A minibinder against a Bacillus safensis nuclease-related domain

A tyrosine in a loop just past the end of a β-strand was the landmark of this site on a nuclease-related domain-containing protein from Bacillus safensis. Beside the strand lay a helix bearing two methionines and another tyrosine. All structures and binding effects described here were computed, and none has been checked by experiment.

Target sequence: MPDSRGKILGARQIDHLVLLPTGVYIIETKHWRGKILYDYTKNDLGEFSYLFDMMFPEMEEHHRKTLVIRNSKNPFSEDSSKDAQLEILSYGDPALQVRSTAQILQTFLKEKVPSVQWVKGILYFGYKQDQINSVHKKNTDNENPLVICNEKELGVFFQEELRKPEKLSQHDIRKITQLIRNVNDLSS

Starting binder, 63 residues: MSEDDIMVKVYIYKYKDDDGKTILKGLLIERDKKTGEVLFAKIMKAELDKKKGKLKILEEEEL

Backbone model:
């Protein structure tokens, strides 16, 4: 699987671009450490709904957020029961980031290579060294982006993709490759 | 600046007051993801109903 990075029009970076006879795929990798609540609404949070109110007080309840939850530790604390701490982060909307990047690439490529019909976005949560890959999902209708949480699932996905009807000729793939290289050269 | 350009972090400190109520003290920070600049910060104190997940804001102050 090719591992290249580049800029697309609008100053976007793609972690990985995969070109197959079955299509164009992007993979955005997140190495967030902690328990990940992916694409949760306020109501999905249940007893933790107050986090939504604290972090996003003007946001409508139907909006989906991805939260990273960590326990704060102080190994020298003498008052552990009083100083229980949580650290909660939102790095934005990773699903929207992937969808937006895929759409921009799709628009760019489709203009030059009409056989490109859809750029498939993949959001990959994986980090070998941290081993903290506890991803909890509420939105399971997740074809855009596809959420994958380990290397085995990623491999199975592409094996299944290669069984699908081919959409891109070798000429198309070479032209797409050239287009991406031209964009990278201009931005460098 | 879109909401996806902002990192939101909250630190939460929980304790029980003299009446046995669960109190949250929080520090909310919003940062520009690209520059790391603090765009907004607020401290707050609230009573938490853990079973309902609801807060009663007792104090809050923008920093």
């Amino acid at each position: 699987m090719p591992d290249s990075r580049g800029k697309i029009l609008g100053a976007r970076q793609i972690d990985h671009l995969v070109l197959l006879p079955t299509g164009v795929y992007i993979i955005e990798t997140k190495h967030w450490r902690g328990k990940i609540l992916y694409d949760y609404t306020k109501n999905d949070l249940g007893e933790f709904s107050y986090l939504f109110d604290m972090m996003f007080p003007e946001m409508e309840e139907h909006h989906r957020k991805t939260l990273v939850i960590r326990n704060s530790k102080n190994p020298f604390s003498e008052d552990s029961s009083k100083d229980a701490q949580l650290e909660i982060l939102s790095y934005g909307d990773p699903a929207l980031q992937v969808r937006s990047t895929a759409q921009i690439l799709q628009t760019f490529l489709k203009e030059k290579v009409p056989s490109v019909q859809w750029v498939k976005g993949i959001l990959y949560f994986g980090y070998k060294q941290d081993q903290i890959n506890s991803v909890h999902k509420k939105n399971t209708d997740n074809e855009n982006p596809l959420v994958i949480c380990n290397e085995k699932e990623l491999g199975v996905f592409f094996q299944e993709e290669l069984r699908k009807p081919e959409k891109l000729s070798q000429h198309d793939i070479r032209k797409i490759t050239q287009l991406i290289r031209n964009v990278n050269d201009l931005s460098s | 600046m879109s909401e996806d350009d902002i990192m939101v972090k909250v630190y939460i400190y929980k304790y029980k007051d003299d009446d046995g109520k669960t109190i949250l003290k929080g520090l909310l920070i919003e940062r520009d993801k690209k520059t790391g600049e603090v765009l907004f910060a607020k401290i707050m104190k609230a009573e938490l109903d853990k079973k309902k997940g609801k807060l009663k804001i007792l104090e809050e102050e923008e920093l």

In the starting model, the binder's first strand paired with the target's strand through backbone hydrogen bonds to L86, I88 and S90. Binder side chains met the landmark Y91 at one end, and Y50, M54 and M55 along the target's helix. Each round was compared with the baseline, the best design up to that point, which began as this sequence.

Round 1. V10P replaced a first-strand valine that rested against the target's M55 and I88 and hydrogen-bonded to the I88 backbone. The variant was a far poorer predicted binder, with no reliable bound structure. Proline lacks an amide hydrogen and distorts β-strands, so it probably broke the pairing at its center.

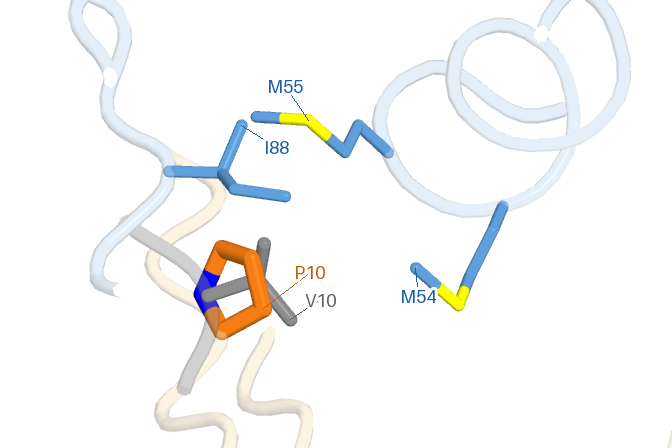
V10P beside target M54, M55 and I88, with the old side chain gray, the new one orange and target residues blue. These views use one predicted model apiece and draw its polar contacts as dashes; the discussion ignores those that don't recur across predictions.

Round 2. K9W exchanged a first-strand lysine that lay across target E87 and L89, forming a salt bridge with E87. The replacement was computed to be unfavorable. Tryptophan kept only the L89 contact, and although binder Y13 gained target A84, binder V10 lost I88. Giving up the charge pair was the likely cost.

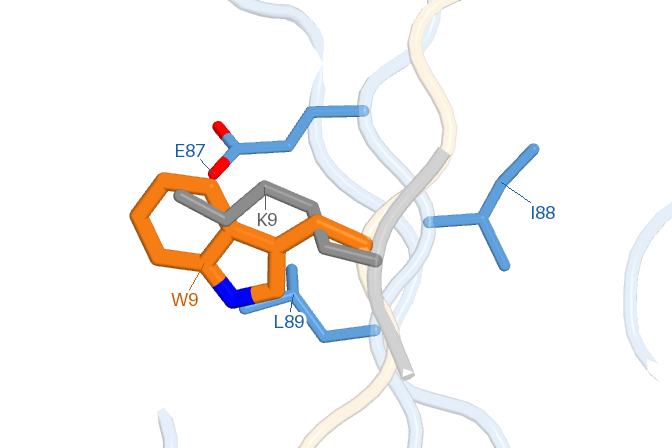
K9W with target E87, I88 and L89.

Round 3. K14E reversed a charge late in the first strand, where lysine only grazed target S81, D83 and A84. Predicted binding was essentially unchanged, and the baseline stayed. Glutamate brushed Y50, D83 and A84, apparently too lightly for its charge to matter.

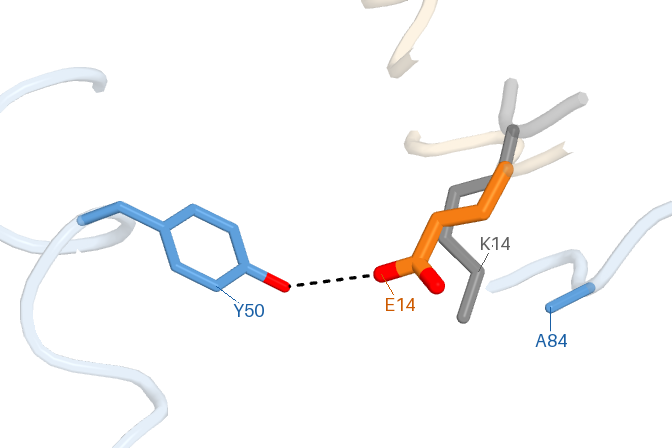
K14E with target Y50 and A84.

Round 4. L24Q/L28I/M44R altered three binder residues facing the target's helix. On the second strand, L24 touched Y50 and L28 skimmed M54 and M55, while M44 on the third leaned on M54. Together the replacements were computed to be strongly unfavorable, and the model found no dependable placement. Two polar side chains against a hydrophobic surface may explain this, though no single replacement could be blamed.

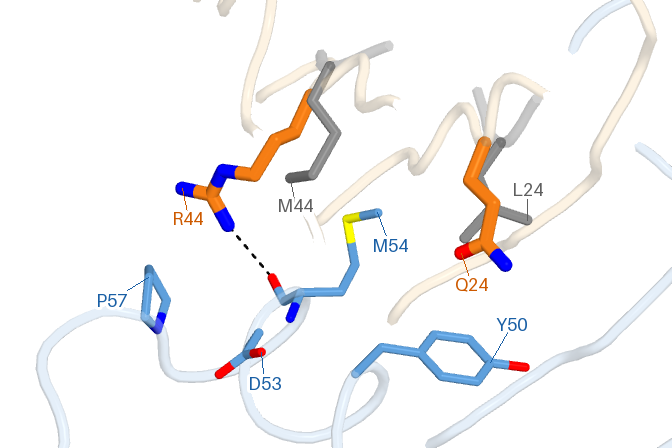
M44R and L24Q with target Y50, D53, M54 and P57.

Round 5. D4N removed the charge from a binder loop residue that hydrogen-bonded to the backbone of target D93. This gave a better predicted binder, which became the baseline. Asparagine kept the bond and also settled against D93, plausibly because a neutral group of the same shape escaped repulsion between two aspartates.

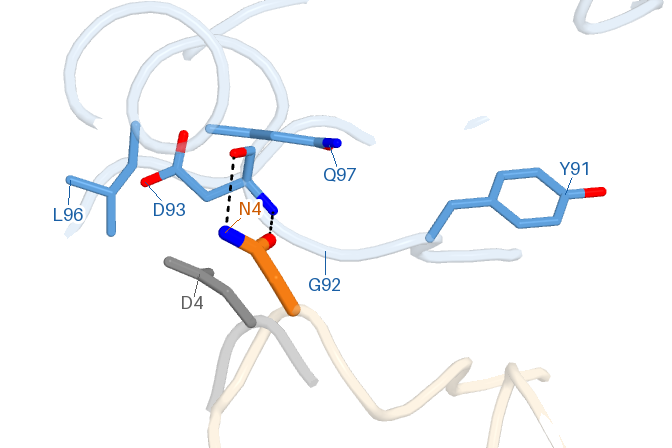
D4N with target Y91, G92 and D93.

Round 6. N4Y/M7K/M44R changed the asparagine bonded to target D93, a first-strand methionine against Y91, and the methionine against M54. The combination was a much poorer predicted binder. Y4 traded D93 for a hydrogen bond to target R12 and contact with Q97. K7 still met Y91, and R44 bonded to the M54 backbone while touching M54 and P57. Although binder L55 gained target D53, V10 and I12 lost I88 and Y13 lost Q85. The new contacts may have come at the expense of the fit along the strand, with each replacement's share unresolved.

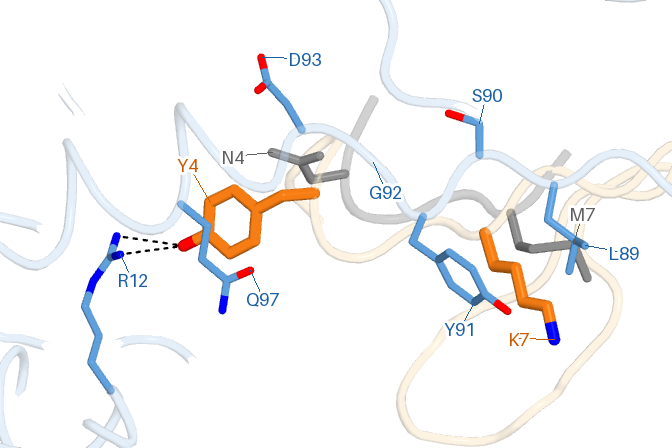
N4Y and M7K with target R12, Y91, D93 and Q97.

Round 7. L24W enlarged a leucine that, in this baseline, touched both Y50 and M54 of the target. It was computed to be highly unfavorable. Tryptophan retained only Y50, while binder Y11 and K25 picked up target P75 and F76. The large ring probably fitted poorly against the helix and shifted the binder.

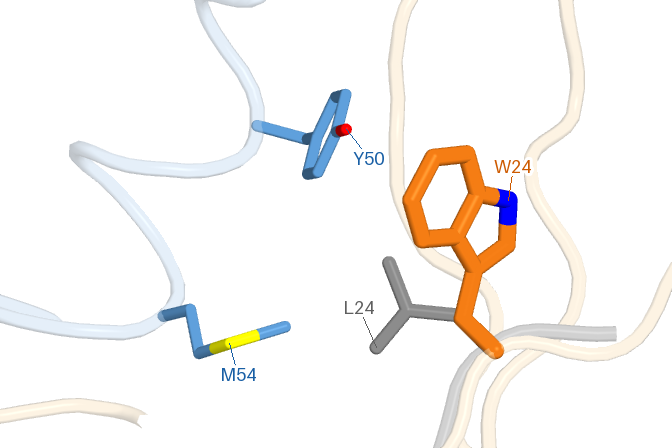
L24W with target Y50 and M54.

Round 8. V8W replaced a first-strand valine that nestled against target M55 and F56 and shared a backbone hydrogen bond with S90. A far poorer predicted binder resulted, and its position on the target was uncertain. There was probably no room for an indole so close to the paired backbones.

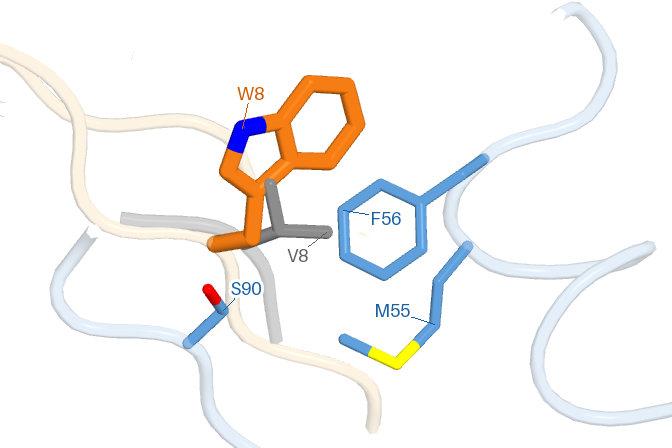
V8W with target M55, F56 and S90.

Round 9. N4S shortened the loop residue that bonded to and lay against target D93. The computed effect was strongly unfavorable. Serine merely brushed Y91 and G92, and binder L24 lost target M54. Serine seemed too short to reach the D93 backbone, suggesting that neutrality helped only while the hydrogen bond survived.

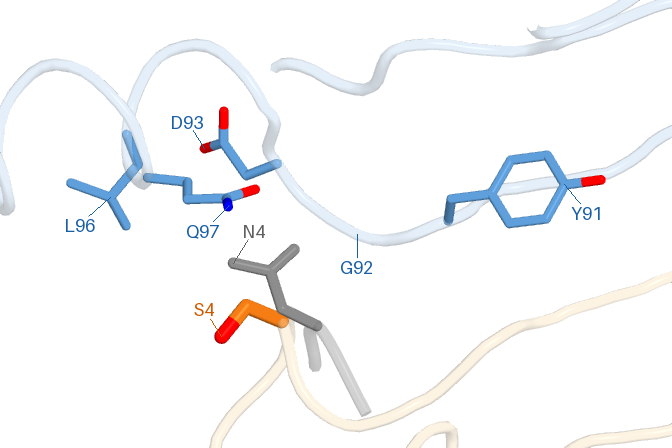
N4S with target Y91, G92 and D93.

Round 10. M7L exchanged the methionine resting on target Y91 for a branched side chain. The design was a better predicted binder and took over as the baseline, now carrying D4N/M7L. Leucine touched L89 as well as Y91, and its compact, less flexible shape likely suited the space between them.

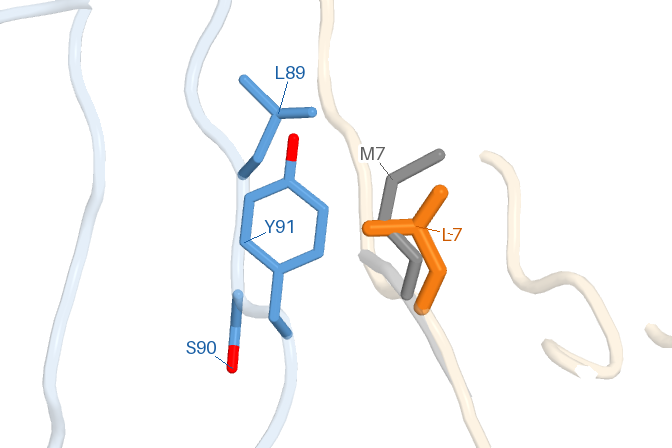
M7L with target L89, S90 and Y91.

Round 11. K33Q neutralized a binder loop lysine that hydrogen-bonded to the backbone of target Y91. The replacement was computed to be about neutral and was not kept. Glutamine preserved the bond and added contact with Y91, suggesting that a hydrogen-bond donor sufficed without a charge.

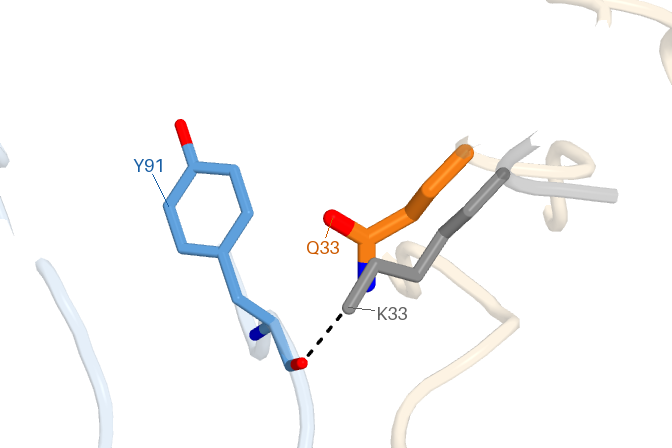
K33Q with target Y91.

Round 12. L7Y put an aromatic ring where leucine spanned target L89 and Y91. This made a much poorer predicted binder. Tyrosine touched the same two residues, so the contacts did not explain the drop, although its bulk or hydroxyl may have been hard to accommodate.

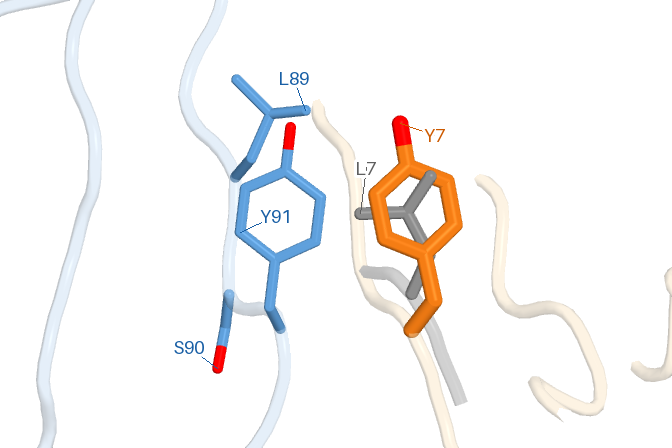
L7Y with target L89, S90 and Y91.

Round 13. V10L/Y13K/K25R changed the valine against target M55 and I88, a first-strand tyrosine then touching D83, and a second-strand lysine with no lasting target contact. The set was computed to be favorable, and all three entered the baseline. L10 kept the I88 backbone bond while its side chain met M54 and M55. K13 lay against Q85, and R25 skimmed F76. Binder L28 also gained target M55, whereas I12 lost I88. Fuller packing against the methionines was a plausible cause, but none of the three was tried alone.

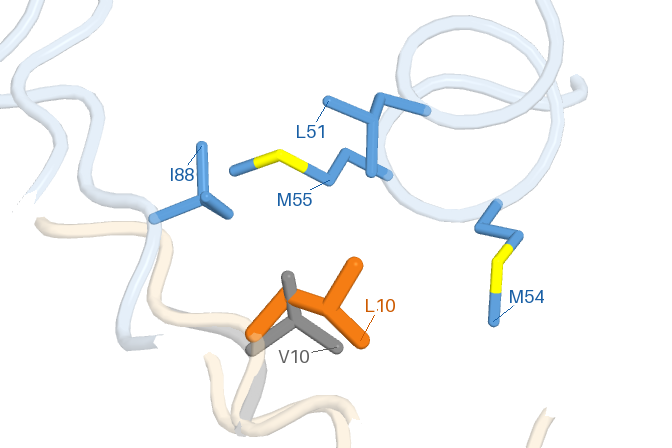
V10L with target L51, M54, M55 and I88.

Round 14. K13H/Y15T/L24T replaced the lysine on target Q85, a first-strand tyrosine without a stable target contact, and the leucine on Y50. The outcome was a poorer predicted binder. H13 touched N74 and Q85, T15 remained out of contact, and T24 no longer reached Y50. That lost hydrophobic contact was the likeliest cause, though it was not isolated.

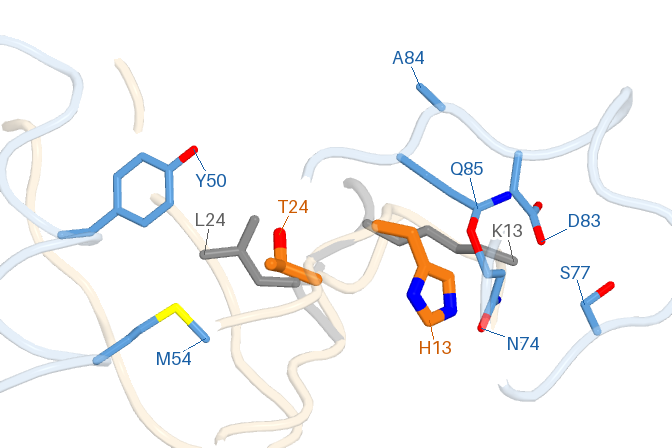
K13H and L24T with target Y50, M54, N74 and Q85.

Round 15. V8T introduced a hydroxyl into the valine that met target M55 and F56 and paired with S90. Predicted binding hardly moved, so valine stayed. Threonine kept all these contacts, and binder K14 gained a backbone hydrogen bond with target A84. Taken with V8W, this suggested that size mattered more here than strict hydrophobicity.

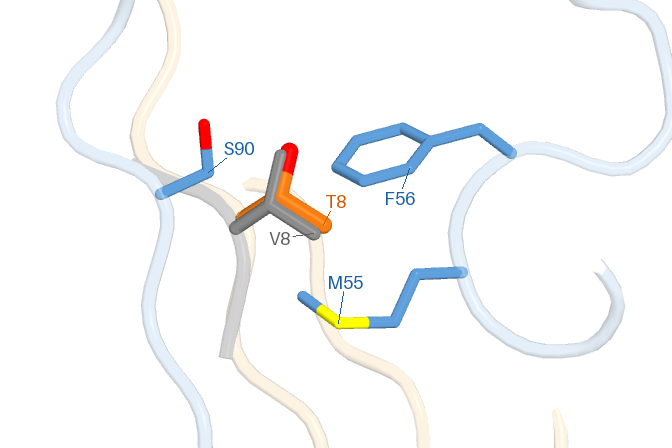
V8T with target M55, F56 and S90.

Round 16. K33Q was tried on the newer baseline, where lysine both touched target Y91 and bonded to its backbone. Again the computed effect was negligible, and lysine was retained. Glutamine reproduced both interactions, consistent with a position indifferent to the positive charge.

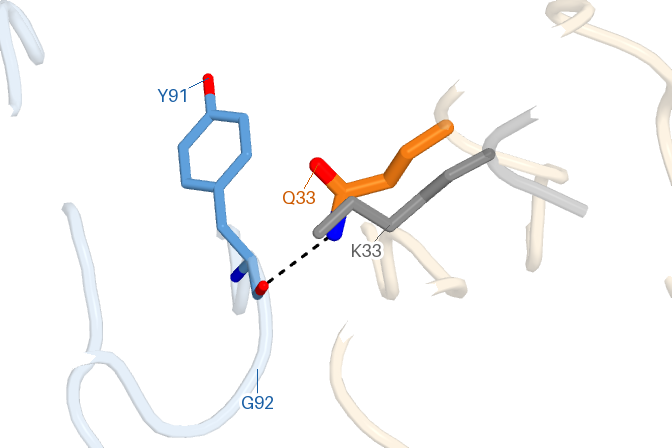
K33Q with target Y91 and G92.

Round 17. K50E reversed the charge of a binder loop residue that had no persistent contact with the target. The variant was a comparable predicted binder and was not adopted. Glutamate only grazed target E47, presumably remaining too exposed to solvent for repulsion to count.

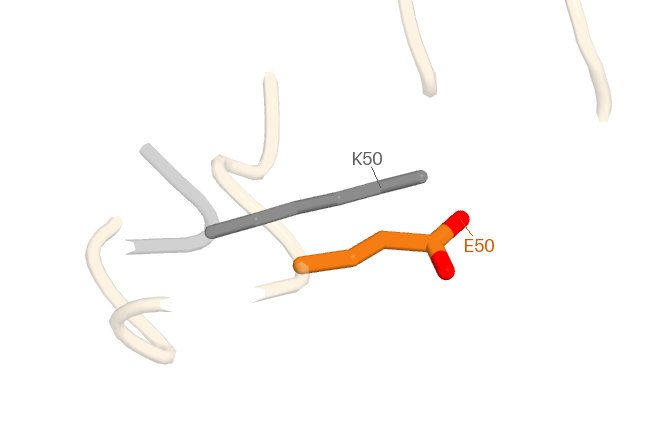
K50E, with no target residue near enough to be drawn.

Round 18. L27K placed a charged side chain where a second-strand leucine touched target F76. It was computed to make little difference, leaving the baseline intact. Lysine also lay against F76, perhaps using its aliphatic stem while its amine stayed in water.

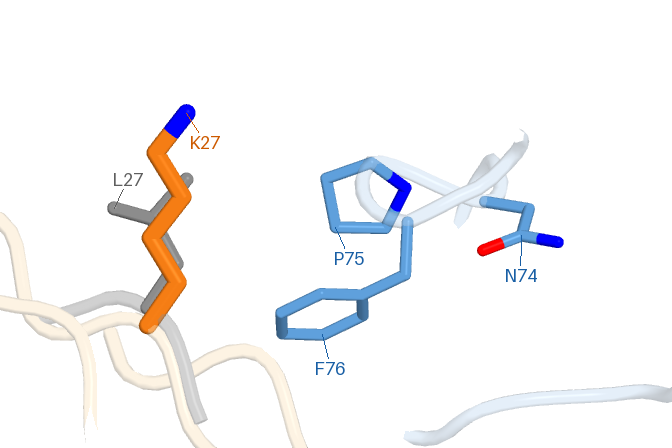
L27K with target N74, P75 and F76.

The best design came from round 13 and carried D4N/M7L/V10L/Y13K/K25R. It was a far better predicted binder than the starting sequence, with a confidently modeled interface.

Final binder: MSENDILVKLYIKKYKDDDGKTILRGLLIERDKKTGEVLFAKIMKAELDKKKGKLKILEEEEL

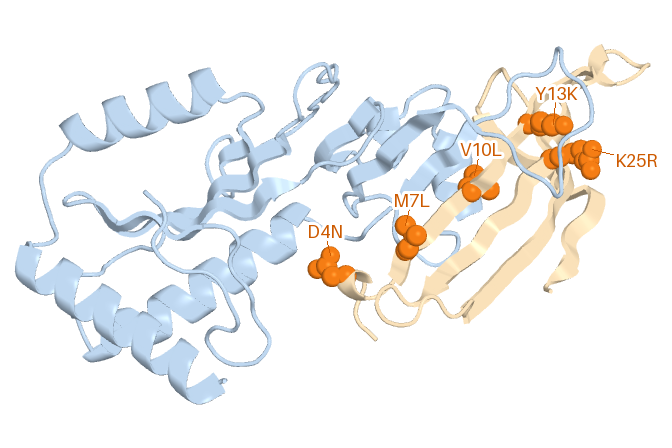
The final complex, with the target pale blue, the binder pale orange and side chains that differ from the start as orange spheres.

The predictions favored, first, an unbroken strand pairing of binder positions 8, 10 and 12 with target S90, I88 and L86, free of proline. Beside it, the target's Y50, M54, M55 and F56 suited a moderately sized, mostly hydrophobic surface: valine or threonine at binder position 8, valine or leucine at 10, isoleucine at 12 and leucine at 24, supported by L28, M44, L48 and L55. Tryptophan at 8 or 24 was unfavorable, as were the combinations that made 24 or 44 polar.

Around target Y91, the models preferred leucine at binder position 7 over methionine and especially tyrosine, and accepted lysine or glutamine at 33. Position 4 did best with asparagine, neutral yet able to reach the D93 backbone, and poorly with serine. Lysine at 9, paired with target E87, was worth keeping over tryptophan. Binder positions 14, 27 and 50 tolerated changes of charge but offered no predicted gain.